The target is a DUF2914 domain-containing protein from Gammaproteobacteria.

Target sequence: MKISLSRFILFTTMAWCLVNTPAHAQDGIWDRDHIARGILTSGIEDREPVDDLGTETVHPGNAEWRVYFFTQVLQQNDMEIAHLWFHGGELVAEVALPIGSENWRTYSSKVIRPQDSGDWRVLVVNSEQEMLLEYNFYVAGSE

Starting minibinder sequence: MKTKKESLLELIAAIDKAMKKYPGKGSVQPDDIEAGNLDSPDGWYRPVALAFIKSVLEKELKKVEQ

Modelled complex:
Amino acid sequence: MKISLSRFILFTTMAWCLVNTPAHAQDGIWDRDHIARGILTSGIEDREPVDDLGTETVHPGNAEWRVYFFTQVLQQNDMEIAHLWFHGGELVAEVALPIGSENWRTYSSKVIRPQDSGDWRVLVVNSEQEMLLEYNFYVAGSE
Amino acid sequence: MKTKKESLLELIAAIDKAMKKYPGKGSVQPDDIEAGNLDSPDGWYRPVALAFIKSVLEKELKKVEQ
């Protein structure tokens, strides 16, 4: 009776964990000394994001849904940063943004249509060839 | 699940594909970009050269391979 119990417990736990692990997008680079906040949001009001869509969101079904990537950038004055947008492993947008002070808020945005579901990524880099942030997110289809 | 090295190699391949698709322009130019800065009333932005993006990714790849 004692012999068979220990083998079952070990293998069952290992298999369950592997099957149920979700794809997490936030294991990427995040230079917290230079990017205080990186927020995927549905809008910007009063120079701040209105919400935080996180790394998994559901398309609302609108023909055109604009999604914003907000960055609060520290200690990058006299440089530029860039937001690089990828969808399904393809580069779809690249935007260079000037940094005017030691604490600077800036954004870029993309329209996401219902057929543009799937895996998205925003990379944030600076004009000194440094990668500051890798933000992965998933958009579930509305249908 | 992809490793960091595999992810970077795929991103570099994506830039190479974009460079072939846009050879005379040096950048991807979608028509639905809006961007700006929030700490000044003067908002501007510009495209980024694909060769620069590739150089950033290649530099990051070297860190992972060390």

All structures and binding outcomes here are computational predictions, and none has been measured.

Trial 1. What happens when the binder's loop residues change, Glu34 to Asp and Arg46 to Asn?

Result: The pair ranks worse than the starting design, which remains the current lead. Both positions keep hydrogen bonds to the target's backbone, but the shorter Asp34 loses the salt bridge to target Arg66, and neutral Asn46 loses the one to target Glu80. Either loss could be responsible.

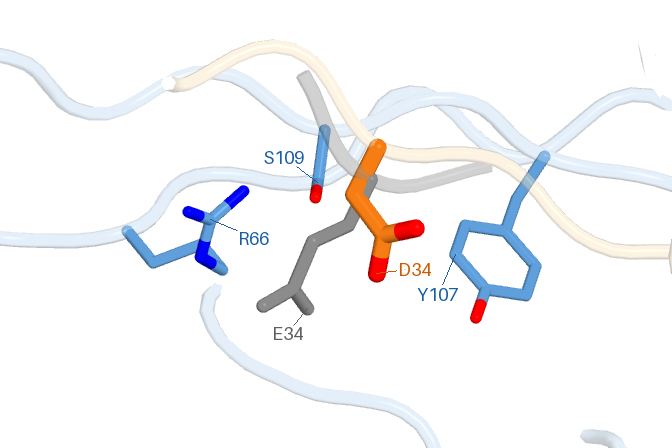
Glu34 to Asp beside target Arg66, Tyr107 and Ser109, with the old side chain gray, the new one orange and target residues blue. Dashes in these pictures mark polar contacts in a single prediction; the text follows the consensus of the predictions, so the two can differ.

Trial 2. How do Ile53 to Lys and Leu57 to Phe fare in the binder's second helix?

Result: The predicted effect is strongly negative. Ile53 rests against target Leu84 and Glu94, whereas Lys53 only grazes Glu94. Position 57 makes marginal contact either way, and binder Lys17 loses its salt bridge to target Glu90. Replacing a hydrophobic contact with a charge may be costly, though the bulkier Phe could also disturb the helix.

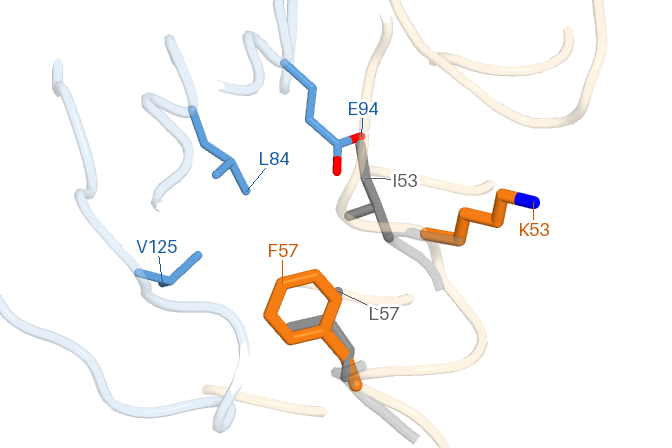
Ile53 to Lys and Leu57 to Phe near target Leu84, Glu94 and Val125, with the old binder overlaid on the new pose.

Trial 3. What about Pro47 to Phe and Ala49 to Pro, in the loop before that helix?

Result: This design ranks better and becomes the current lead. Phe47 lies against target Glu94, which Pro47 only brushed, and binder Gln29 and Val48 gain backbone hydrogen bonds with that same residue. Position 49 has no lasting target contact before or after. Moving the proline may help the loop settle along the target's strand, but neither swap can be credited alone.

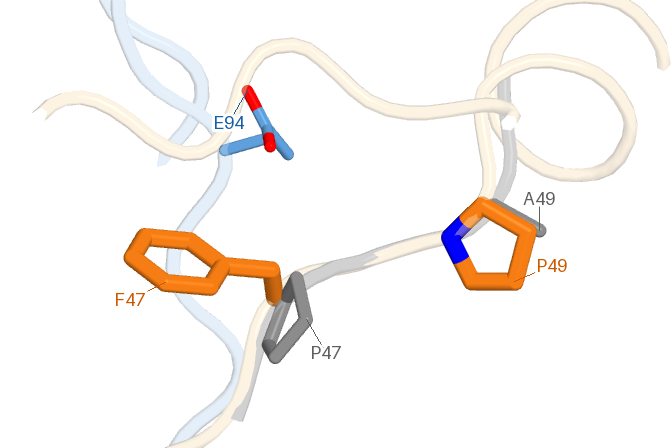
Pro47 to Phe and Ala49 to Pro, with target Glu94.

Trial 4. In the binder's first helix, what does Lys4 to Leu do?

Result: It is far inferior by the score. Leu4 nestles against target Ile29, which Lys4 hardly reaches in the current lead. An added hydrophobic contact looks helpful, so the contacts do not explain the drop.

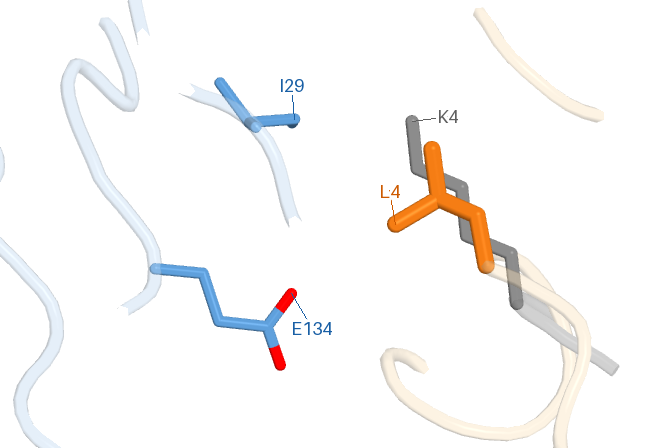
Lys4 to Leu near target Ile29 and Glu134.

Trial 5. How does the binder respond to Leu11 to Val in the first helix plus Asp32 to Leu in a loop?

Result: It ranks far worse, and no reliable bound arrangement is predicted. In the current lead, Leu11 sits against target Phe86, Arg121 and Leu123, while Asp32 forms a salt bridge with target Lys110 and hydrogen-bonds to Val111's backbone. Valine has less reach and leucine lacks a charge, so two separate anchors may be weakened together.

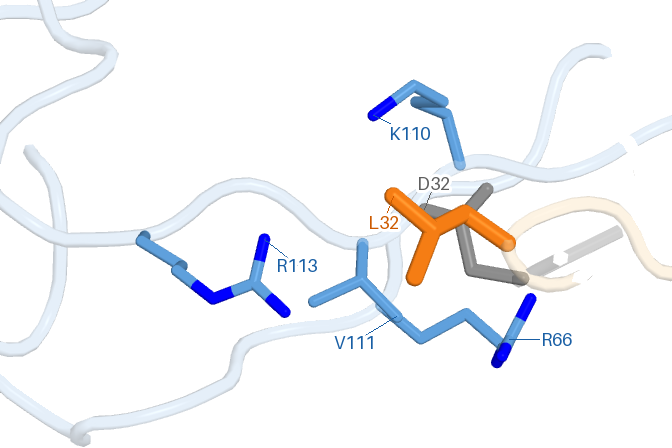
Asp32 to Leu, with target Arg66, Lys110, Val111 and Arg113.

Trial 6. What follows from Lys4 to Gly in the first helix?

Result: The predicted effect is large and negative. Gly4 makes no steady contact with the target, and binder Phe47 and Val48 lose interactions with target Glu94. Glycine can destabilize a helix, but helix-friendly leucine also fares badly here. Lysine's charge or polarity may be what matters, although no salt bridge is seen.

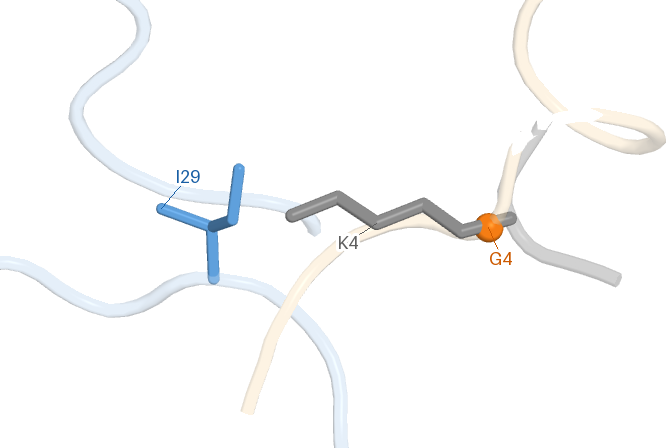
Lys4 to Gly near target Ile29.

Trial 7. Where does Val56 to Thr, in the second helix, place the binder?

Result: It ranks worse than the current lead. Both side chains contact target Val125 and Gln129. Threonine has much the same shape but replaces a methyl group with a hydroxyl, which probably suits the nonpolar Val125 less well.

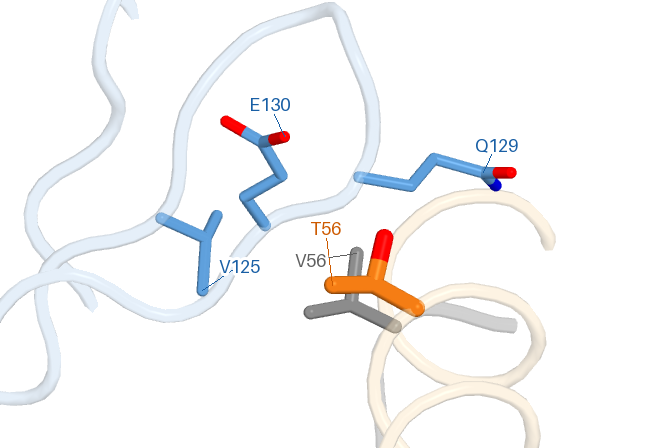
Val56 to Thr beside target Val125, Gln129 and Glu130.

Trial 8. What comes of Glu34 to Asp with Ala35 to Gly, where the binder's loop enters its short strand?

Result: The pair is much inferior by the score. Asp34 again loses the salt bridge to target Arg66, and Gly35 gives up alanine's snug contact with target Ser108. Neighboring binder Asp32 also rearranges its bonds. Shorter reach and a more flexible strand could both contribute; their shares are unresolved.

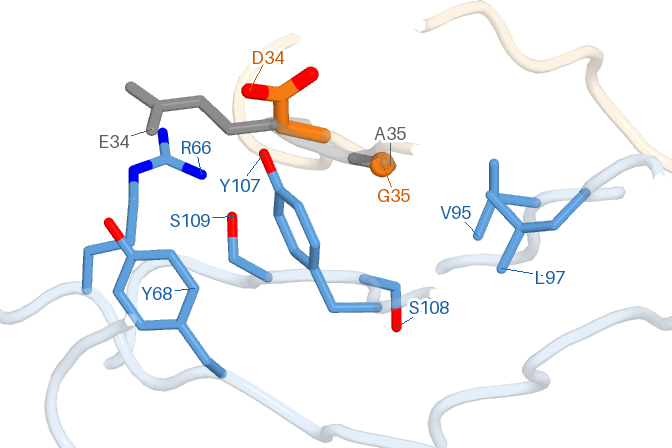
Glu34 to Asp and Ala35 to Gly, with target residues including Arg66, Tyr107, Ser108 and Ser109.

Trial 9. At the end of the first helix, what is the effect of Pro23 to Glu?

Result: The predicted effect is positive, and Glu23 joins the current lead. Neither residue holds a contact with the target, so the interface offers no direct explanation. The benefit may come from the binder's own fold or overall charge.

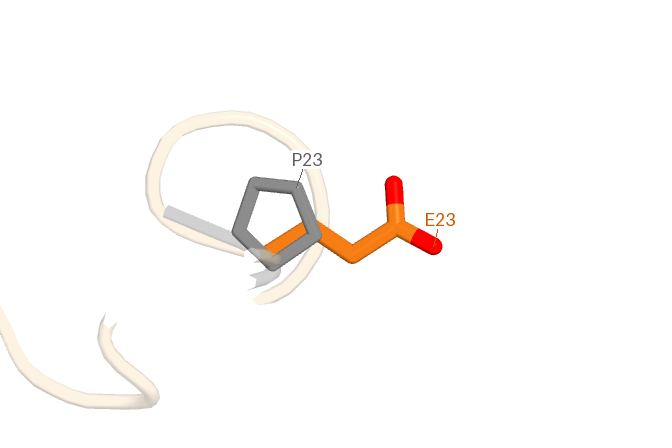
Pro23 to Glu, with no target residue close enough to be drawn.

Trial 10. How does the loop swap Asp32 to Asn compare?

Result: It ranks far worse. Asn32 keeps a backbone hydrogen bond with target Arg66 and still touches Val111, but loses the salt bridge to Lys110 and the hydrogen bond to Val111's backbone. Binder contacts with target Glu94 also thin out. Since the two side chains are similar in size, the negative charge appears important, which also fits trial 5.

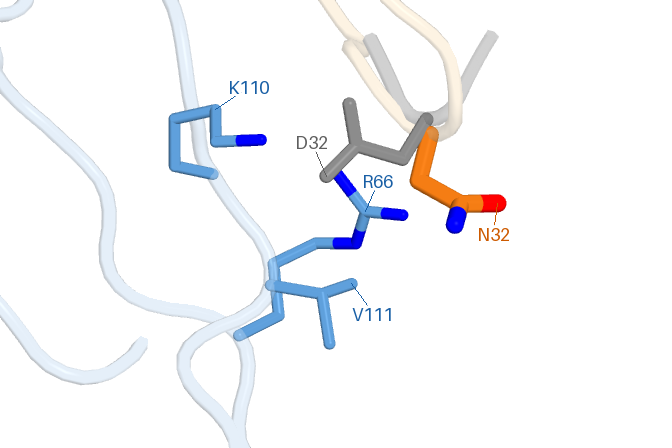
Asp32 to Asn beside target Arg66, Lys110 and Val111.

Trial 11. What happens with Asp39 to Glu, in the loop after the binder's strand?

Result: The predicted effect is about neutral, and the current lead keeps Asp39. Glu39 preserves the contact with target Trp104 and the salt bridge and hydrogen bond to Arg105. Binder Asn37 and Ser40 lose some interactions at no clear cost. This site seems to accept either length of acid.

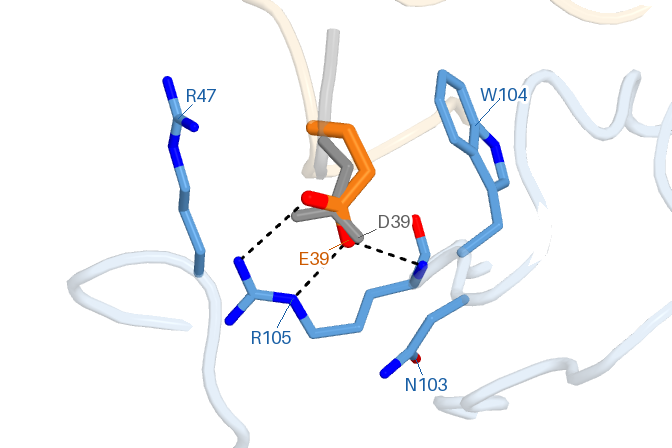
Asp39 to Glu near target Arg47, Asn103, Trp104 and Arg105.

Trial 12. In the second helix, how does Phe52 to Val do?

Result: The swap is inferior by the score. The Phe52 ring leans on target Ser127 and Gln129, while Val52 has no consistent target contact. Valine is probably too short to reach this target loop.

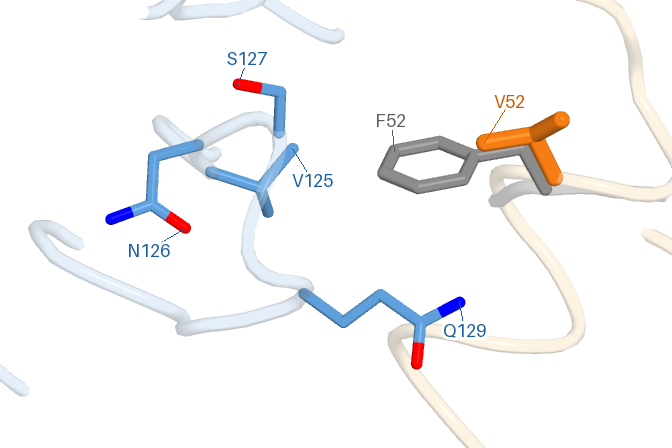
Phe52 to Val, with target Val125, Asn126, Ser127 and Gln129.

Trial 13. What does Lys17 to Arg bring to the first helix?

Result: It ranks better, so Arg17 is carried into the current lead. Both residues form a salt bridge with target Glu90, and arginine's broad, flat charged group may pair with it more favorably. Farther away, binder Asn37 gains a hydrogen bond to the backbone of target Pro98, and binder Arg46 sits closer against target Glu80.

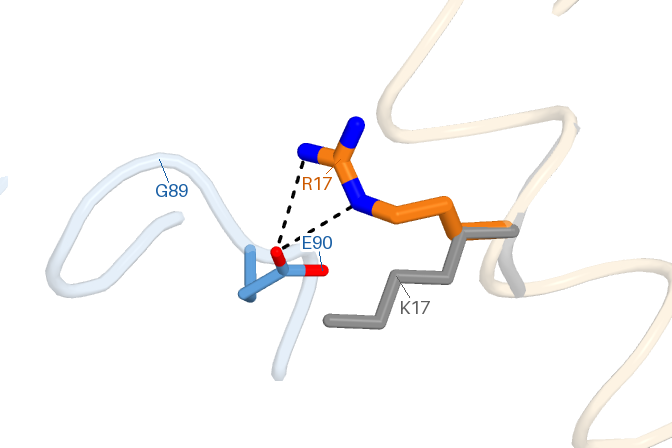
Lys17 to Arg beside target Gly89 and Glu90.

Trial 14. And Gln29 to Met, in the binder's long loop?

Result: The predicted effect is sharply negative. Gln29 takes part in a backbone hydrogen bond with target Glu94, but Met29 only skims that residue, and binder Ser27 loses contact with it too. A polar side chain here may help position the loop against Glu94.

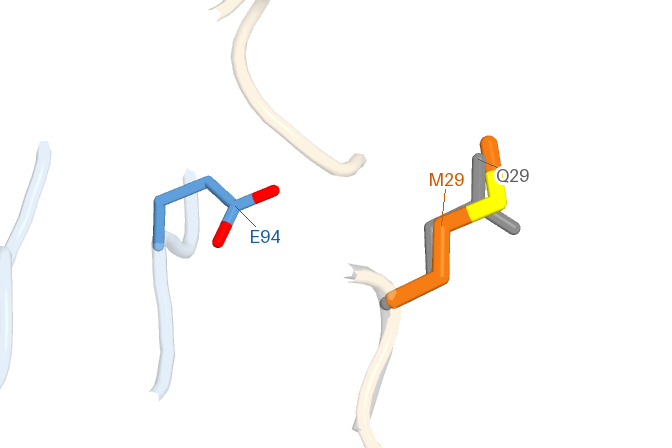
Gln29 to Met beside target Glu94.

Trial 15. How do the loop swaps Pro30 to Leu and Arg46 to Glu work together?

Result: They rank far worse. Position 30 shifts its contact from target Ala93 to Val92. Glu46 keeps the backbone bond to target Ala96 but replaces the salt bridge to Glu80 with two neighboring negative charges. Repulsion is a likely cost, though losing proline's rigidity may matter as well.

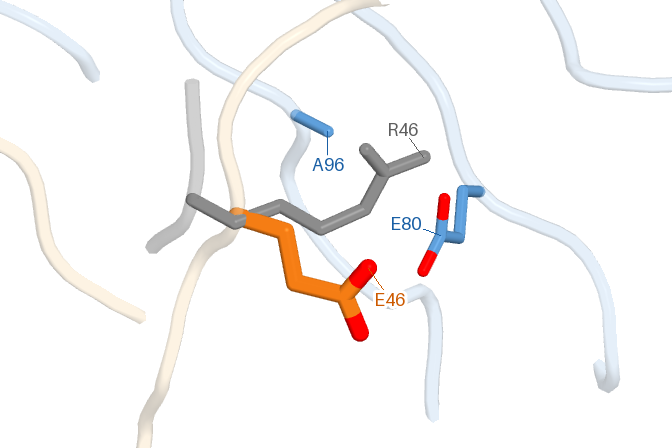
Arg46 to Glu near target Glu80 and Ala96.

Trial 16. What is the outcome of Ile33 to Val and Val48 to Pro, both in binder loops?

Result: The design is inferior by the score. Val33 still contacts target Val95. Pro48 lies along target Glu94, Val95 and Ala96, but the backbone hydrogen bond to Glu94 disappears, as expected for a residue with no amide hydrogen. That loss is a plausible cause, although the two swaps are not separated.

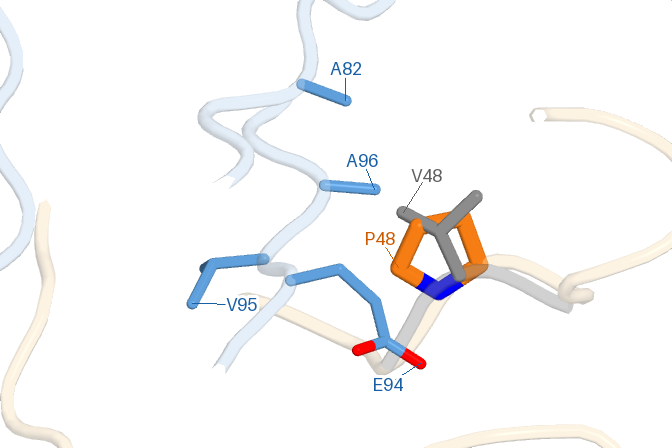
Val48 to Pro with target Ala82, Glu94, Val95 and Ala96.

Trial 17. How does Ser55 to Ala play out in the second helix?

Result: It ranks about level with the current lead, which retains Ser55. Serine hydrogen-bonds to target Gln129, whereas alanine makes only glancing contact. The bond may contribute little, or alanine's preference for helices may offset its loss.

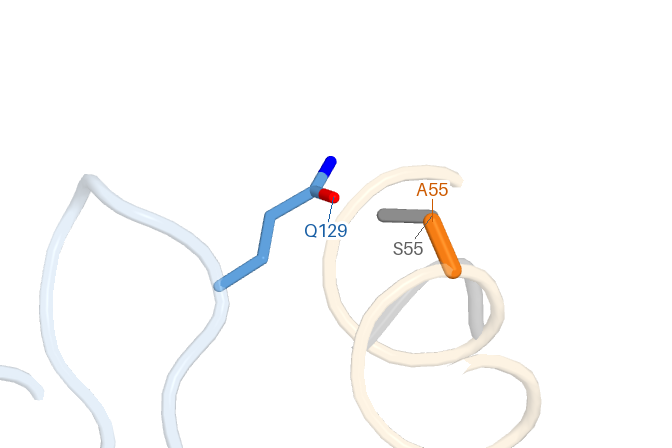
Ser55 to Ala beside target Gln129.

Trial 18. In the binder's strand, what does Ala35 to Ile do?

Result: The predicted effect is negative. Ile35 keeps the contact with target Ser108 and adds Leu97, but binder Asn37 loses hydrogen bonds to target Pro98 and Trp104. The extra bulk may nudge the strand out of place. With trial 8, this suggests alanine is a suitable size, though glycine is not tested alone.

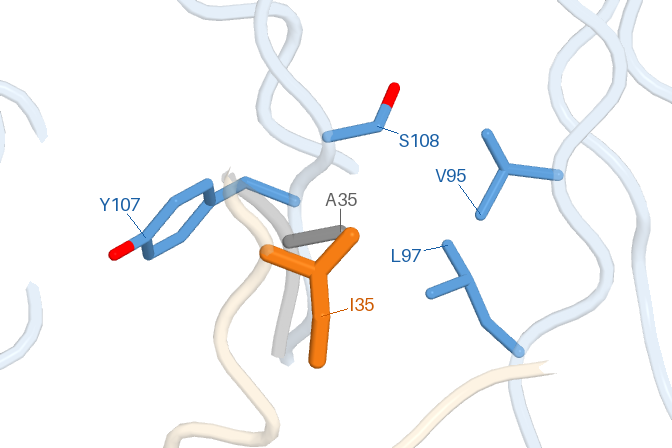
Ala35 to Ile among target Val95, Leu97, Tyr107 and Ser108.

Trial 19. What about the loop swap Tyr45 to Trp?

Result: It is roughly equal by the score, and the current lead keeps Tyr45. Tyrosine contacts target Val95 and Leu97, while tryptophan holds only Val95. Either aromatic ring seems to cover this hydrophobic patch adequately.

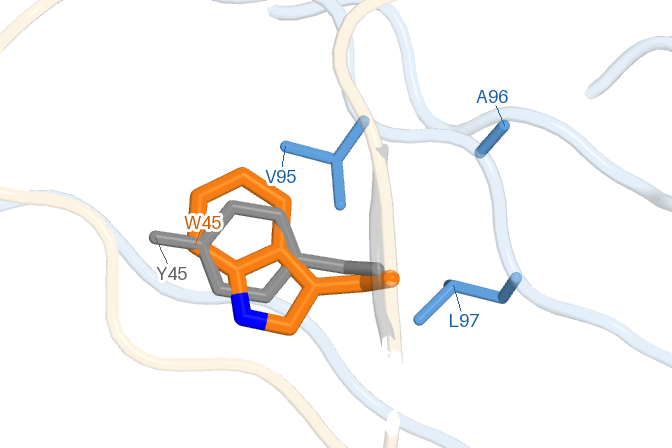
Tyr45 to Trp near target Val95, Ala96 and Leu97.

The best design overall is the one from trial 13, carrying Arg17, Glu23, Phe47 and Pro49. It ranks far better than the start, and its interface is predicted with confidence.

Final sequence: MKTKKESLLELIAAIDRAMKKYEGKGSVQPDDIEAGNLDSPDGWYRFVPLAFIKSVLEKELKKVEQ

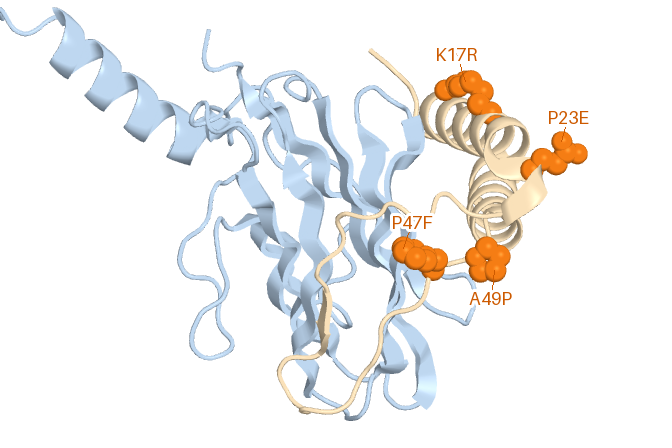
The final complex, with the target pale blue, the binder pale orange and side chains that differ from the start as orange spheres.

For this target, the predictions favor a binder whose extended middle follows the target's strands through backbone hydrogen bonds, around Glu94 and Ala96 and from Arg105 to Ser109. Matching charges accompany those bonds: binder Asp32 with target Lys110, Glu34 with Arg66, either acid at binder position 39 with Arg105, and binder Arg17 and Arg46 with target Glu90 and Glu80. Support is clearest for Asp32, since positions 34 and 46 change only in combinations.

The modelled helices supply hydrophobic side chains: binder Leu11 and Ile15 at target Phe86, Ile53 at Leu84, Val56 at Val125, and a large Phe52 reaching Ser127 and Gln129. In the loops, binder Leu38 meets target Ile44, Phe70 and Tyr107, an aromatic residue at binder position 45 covers Val95, and Phe47 with Pro49 is favored near Glu94. Binder Lys4 and Glu23 are preferred for reasons the contacts leave open.

The predictions argue against neutralizing binder Asp32, replacing Lys4 with leucine or glycine, or putting methionine at 29, bulk at 35, a small residue at 52 or a hydroxyl at 56. Paired swaps also caution against an acid at 46, proline at 48 and lysine at 53.